Mutating a minibinder against a Nocardia DUF4254 protein

The target was a DUF4254 domain-containing protein from Nocardia.

Target sequence: MTALPSKVLLVQACTGIATPDHPVLLACQELACLHKARLDYSITDIPEIDSARRKAVREVDRWLSASGTQAPTAPFLHTETVGMVIDRIAEYSIAAQAGSAQGVLELHRHYLWQRMSELAVAYEDLASEIYAGRRRVPDLADPRPQTCGLTIRQANT

Starting binder: NDDAEIDRREIRRLKDMIEVAEAIFSPANGRELGEDNAEALASLESFIAELSARIARLLARLARSR

Co-folded model of the target and the binder:
Amino acid sequence: MTALPSKVLLVQACTGIATPDHPVLLACQELACLHKARLDYSITDIPEIDSARRKAVREVDRWLSASGTQAPTAPFLHTETVGMVIDRIAEYSIAAQAGSAQGVLELHRHYLWQRMSELAVAYEDLASEIYAGRRRVPDLADPRPQTCGLTIRQANT
Amino acid sequence: NDDAEIDRREIRRLKDMIEVAEAIFSPANGRELGEDNAEALASLESFIAELSARIARLLARLARSR
């Protein structure tokens, strides 16, 4: 259907387990790959990676807008878009799974698992609030001007 | 009781966190991670055990509050 994926499917897409056919799960997979590339010390083009991450985030948010799910009259405005939350889940998931780097401390890896799982639960809570019409997310999508012949039929002053 | 409802909600949240954590390191996922990620798998198992222990303590607290 047109629903946001479950937190389990989301996290599985970030690990490459699932073969995603949902646009949001495809974006999760892309974000995971980008975060993995971002951790690669041989990569020198961090700005391009981050630009691609922003594009993937916008694709999630565009899909949600197109789904017609959000109630414009929802009384609570969340602080981030759904795509931004998913980007952070992918970040923590990839970081927690990274091999031992720079003397990985067990407390640090434990913290990453906690952040990832907490955020995944929060994502599913946010989705429930959106579907209930109680909460909406910011519209941070890049506005695209409508190219139409109506631009200026400017009358004389 | 508000305190009991807070504890029940926390148990539900902790169970949900375990579900997410288990989704990452299923048997299939473990094969993909290879042996180089053995520390990550061990830490995840330890994390899940910690969450399970917290659930057990909350359940014991709920039983005592009756």

All structures and binding outcomes here were computed, not measured.

According to the prediction, D16M/A23L/I24Q bound far worse than the starting binder. All three mutations lay in the binder's first helix. M16 kept the aspartate's neighbours, and L23 traded target Q12 for V11. Q24 hydrogen-bonded to target Q97 but lost the isoleucine's contacts with V11 and T15. A polar amide in a largely hydrophobic patch may have been costly, though it was not tested alone.

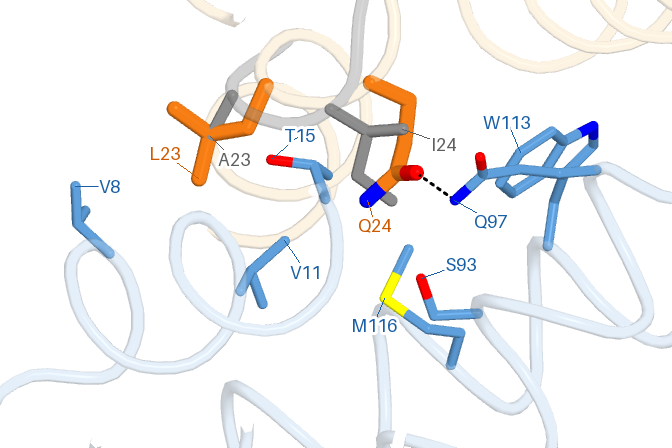
I24Q and A23L near target V8, V11, Q97 and W113, with old side chains gray, new ones orange and target residues blue. Here and below, any dashes link polar atoms that lie close in one sampled model; the description keeps to bonds found in a majority of the models.

The computed verdict on V20D/N29M/N37F was also a large drop. Binder V20 had nestled among target K7, V11, M116, S117 and A120. The aspartate kept only K7, forming a salt bridge with it while binder E19 lost its own. M29 added target Q12 and T15, and F37, in the loop, only grazed the target. I suspect the charge was ill-suited to valine's mostly nonpolar site.

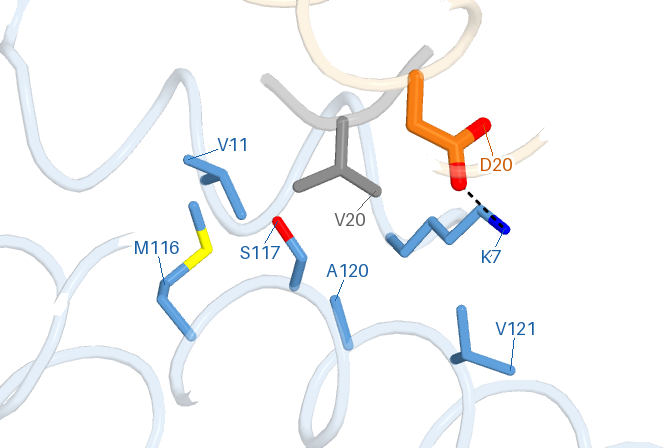
V20D beside target K7, V11, M116, S117 and A120.

D16R/I24V/D36E gave a predicted affinity gain and became the running best. Binder R16 formed salt bridges with target E124 and D125, acidic residues that would tend to repel the original aspartate, although it also sat near the positive K7. V24 still lay against target T15, W113 and M116, and E36 made no lasting contact. Better charge pairing is a plausible explanation, but the mutations were not separated.

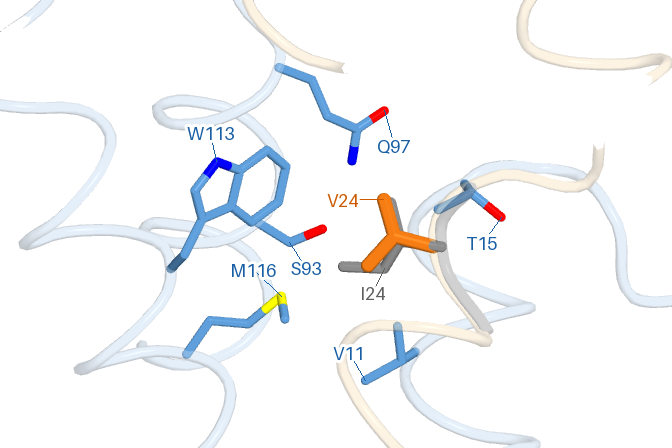
I24V with target V11, T15, W113 and M116.

A21L/F25Y/E50V behaved in the model much like the running best, which stayed in place. Binder L21 reached target W113 and S117, but Y25 lost the phenylalanine's contact with Q97, and V50, in the second helix, could not keep the glutamate's hydrogen bond to H110. Either these changes cancelled or none mattered much.

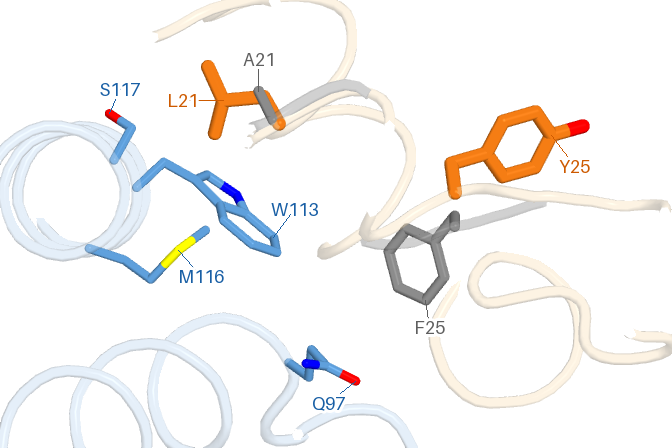
A21L and F25Y near target Q97, W113, M116 and S117.

E22Q/P27T/G30A was predicted to bind better and took over as the running best. Binder T27 rested against target T15 and I17, where the proline had made no steady contact, while Q22 and A30 stayed clear of the target. The added contact may have helped. Replacing proline and glycine could also have steadied the first helix, since both tend to destabilize helices.

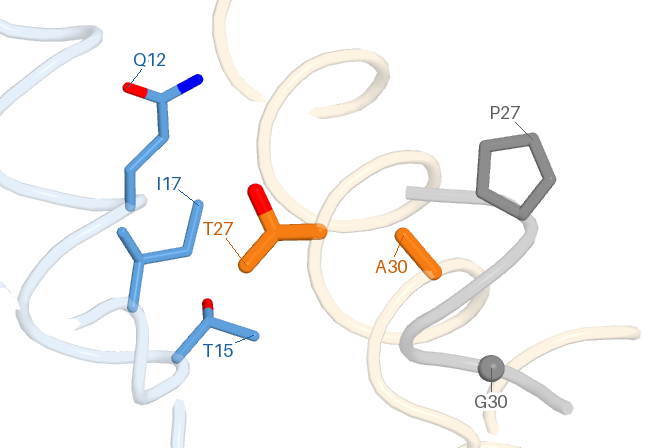
P27T and G30A near target Q12, T15 and I17, with the old binder laid onto the new pose.

For R16A/R31K/S43M, the modelled verdict was weaker binding. Binder A16 still touched target V121 but had no salt bridges to E124 and D125. M43 lay against target E106 and R109 without the serine's hydrogen bonds to E106 and W113. K31 bonded to the backbone of target G16 and let go of I17. The lost polar interactions at binder positions 16 and 43 seem the likeliest causes.

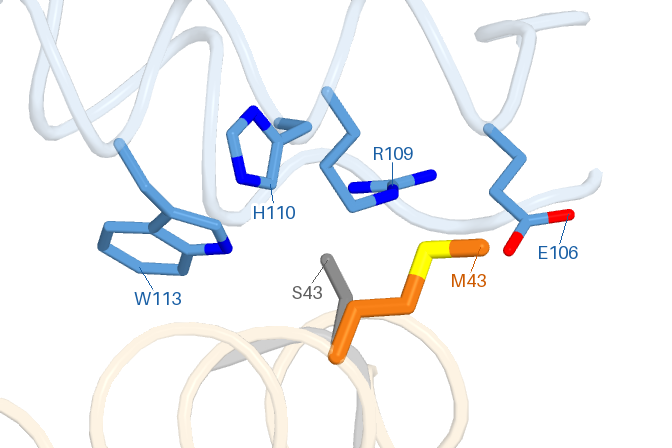
S43M among target E106, R109, H110 and W113.

A21N/R31Q/S65A came out at predicted parity and was not kept. Binder N21 gained a hydrogen bond to target S117, Q31 held I17 but not G16, and A65 was away from the interface. Binder S43 lost its bond to target E106, suggesting that this particular bond was dispensable.

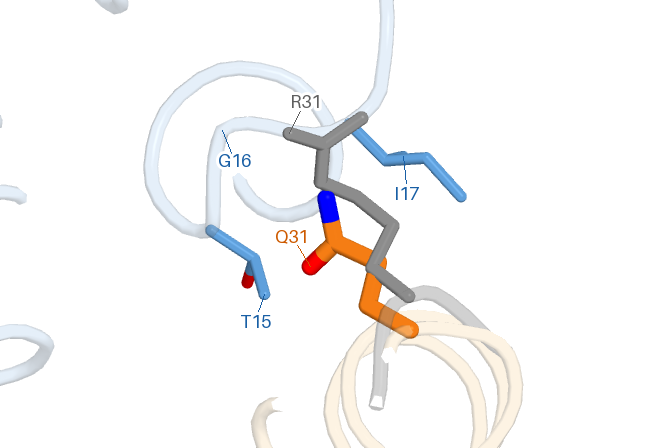
R31Q next to target T15, G16 and I17.

R16W/V24A/N37T behaved as a severely compromised binder in the prediction. Binder W16 retained target V121 but could not pair with the acidic residues. A24 only brushed target V11, W113 and M116, which valine had contacted in the running best, and T37 lost a marginal contact with Q97. Missing salt bridges and an underfilled hydrophobic patch could both have contributed.

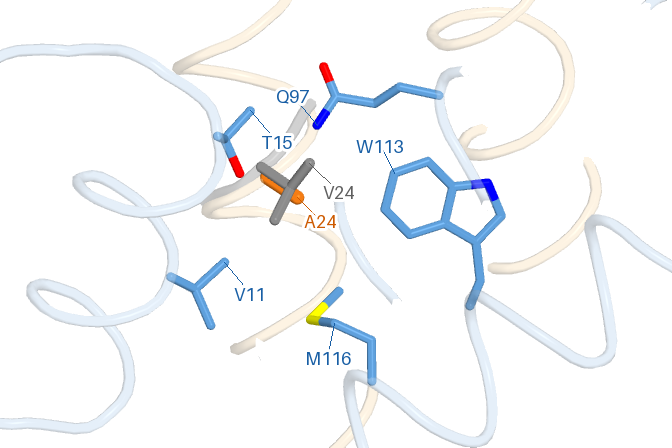
V24A facing target V11, T15, W113 and M116.

The prediction had V24I/A40L/S43G binding worse than the running best. Binder I24 touched the same target residues as valine, and L40 kept target Q97 while exchanging R109 for W113. G43 gave up the serine's hydrogen bonds and its contact with target R109. Glycine is also a poor helix former, making it my main suspect, although the return to isoleucine may have counted too.

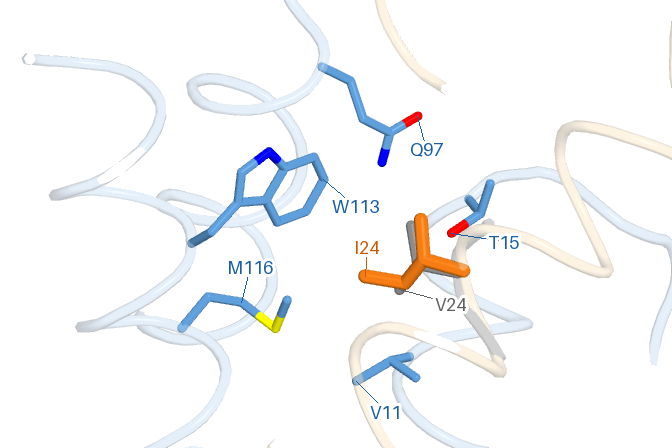
V24I alongside target V11, W113 and M116.

The verdict for E39Q/S43Q/F47Q, all in the binder's second helix, was a steep fall in predicted binding. Q39 lost the hydrogen bond to target S100, and Q43 merely lay against W113. The F47 ring had covered target H110, W113 and Q114. Its replacement kept only W113 of these, adding hydrogen bonds to that residue's backbone and to S117. The new bonds apparently could not offset the combined losses.

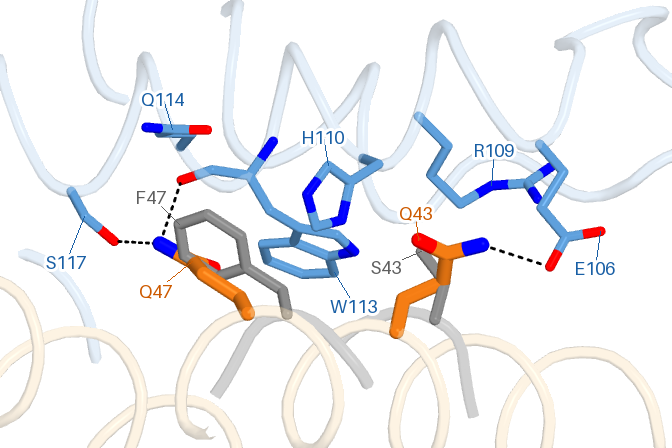
S43Q and F47Q near target E106, R109, H110, W113, Q114 and S117.

E10N/A21N/R31Q left predicted affinity about level, so the running best stood. Binder N10 was off the interface, N21 again bonded to target S117, and Q31 this time contacted both G16 and I17, with a hydrogen bond to the G16 backbone. Binder position 31 did not appear to need a positive charge.

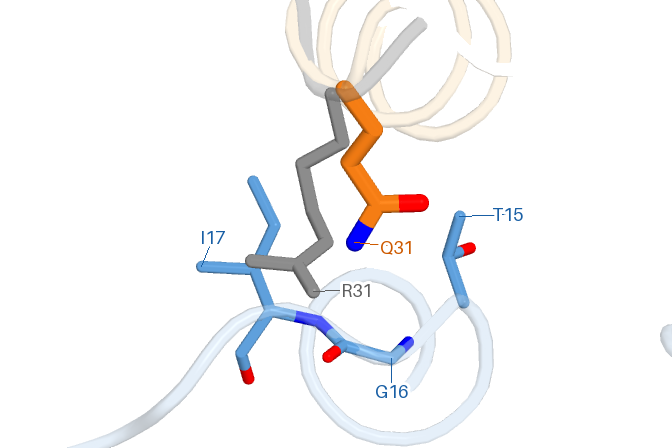
R31Q against target T15, G16 and I17.

R13H/V20A/A40I was modelled as roughly equivalent to the running best and was not adopted. Binder H13 replaced a salt bridge to target E118 with a contact on V121, and I40 traded R109 for W113. A20 only skimmed the target surface valine had occupied. Shrinking this side chain seemed tolerable, though new contacts, including binder F47 against target S117, may have compensated.

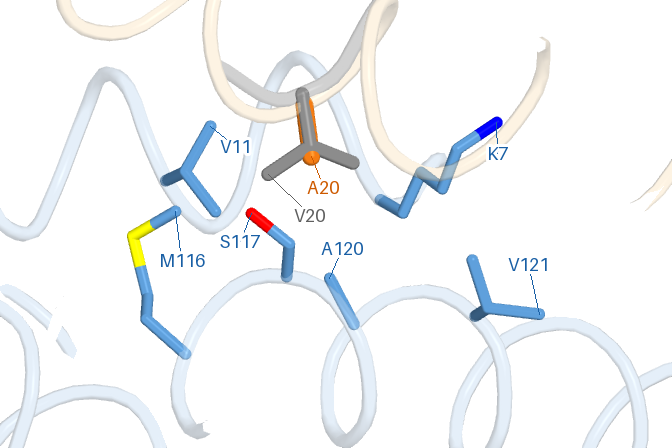
V20A with target K7, V11, M116, S117 and A120.

According to the prediction, I6E/A28L/L44A bound about as well as the running best, which was retained. Binder E6 made no steady contact, L28 firmed up contact with target T15 and Q97, and A44 still touched W113. Binder E39 also gained a salt bridge to target R109. In this combination, leucine's bulk at position 44 looked unnecessary.

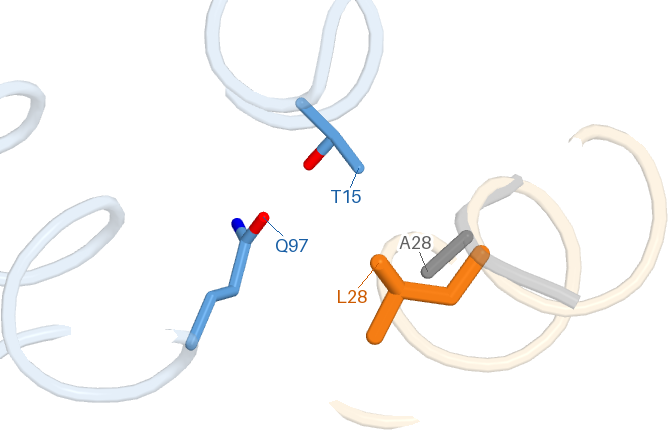
A28L beside target T15 and Q97.

The computed verdict on A40L/F47Y/R54W was steady, and nothing was carried forward. Binder L40 again met target Q97 and W113, and W54 did not engage the target. Y47 lost target H110 but kept its ring against W113 and Q114 and hydrogen-bonded to S117. Unlike glutamine, tyrosine preserves a broad aromatic face, which may explain why it was tolerated.

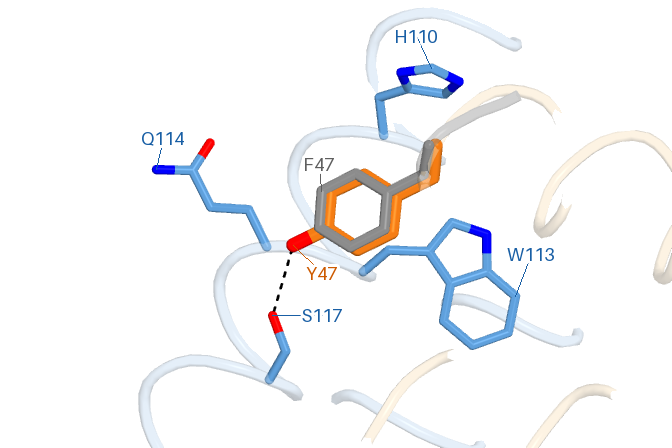
F47Y near target H110, W113, Q114 and S117.

R31E/S46A/F47Y also gave predicted parity and was set aside. Binder Y47 kept all the phenylalanine's target neighbours and again bonded to S117, while A46 lost only a faint contact with H110. E31 still touched target I17 despite the charge reversal, consistent with a permissive position beside this target loop.

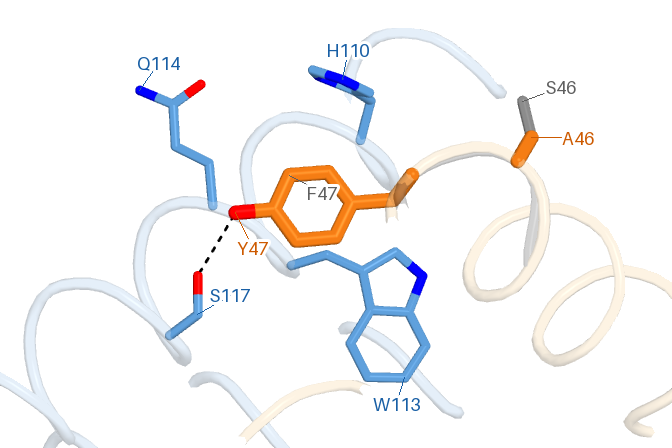
F47Y and S46A near target H110, W113, Q114 and S117.

R16K/V20W/L44V behaved as a far poorer binder in the model. The binder could not be placed reliably on the target, so there were no trustworthy new contacts to interpret. Tryptophan may have been too large for the space valine filled between target V11, S117 and A120, but that is a guess from the earlier structure.

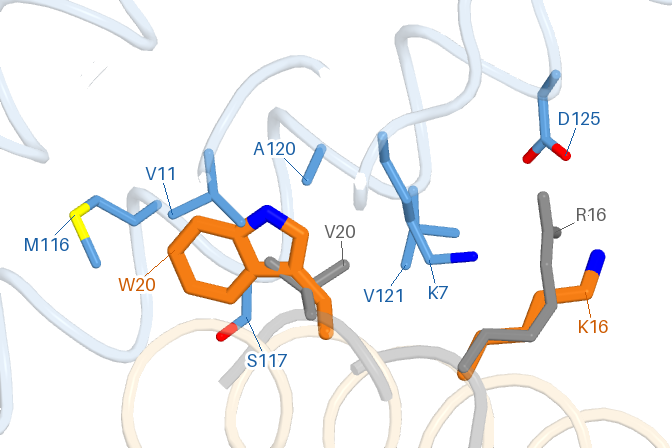
V20W and R16K with target K7, V11, S117, A120, V121 and D125.

E19N/R31H/A40V was predicted to bind much like the running best and did not replace it. Binder N19 lost the salt bridge to target K7, H31 kept I17, and V40 met Q97 and W113. Binder E39 gained a salt bridge to target R109, which may have balanced the loss.

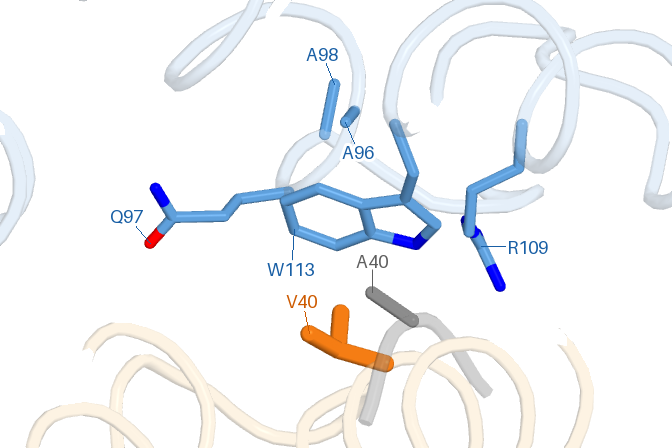
A40V near target A96, Q97, R109 and W113.

The best design overall was the E22Q/P27T/G30A mutant, which also carried D16R/I24V/D36E. It was predicted to bind better than the starting binder, with a confidently modelled interface.

Final binder: NDDAEIDRREIRRLKRMIEVAQAVFSTANARELGEENAEALASLESFIAELSARIARLLARLARSR

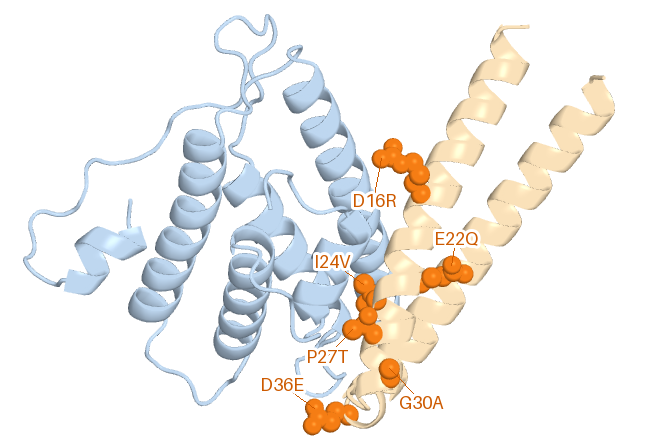
The whole final complex, with the target pale blue, the binder pale orange and side chains that differ from the start as orange spheres.

For this target, the predictions favor a compact nonpolar core on the binder's first helix, with valine or alanine at position 20, facing target V11 and A120, and valine at 24, against V11, W113 and M116. They favor flanking it with binder R16, paired with target E124 and D125, and T27, beside target T15 and I17. On the second helix they favor serine at 43, hydrogen-bonded to target W113, and phenylalanine or tyrosine at 47, over W113 and Q114. Binder position 31 accepted varied polar residues, and 40 accepted alanine or larger aliphatic ones.

The predictions argue against aspartate or tryptophan at binder position 20, glutamine or alanine at 24, glutamine at 47, and replacing R16 or S43. Every mutant changed several residues at once, so these preferences remain inferences from combinations.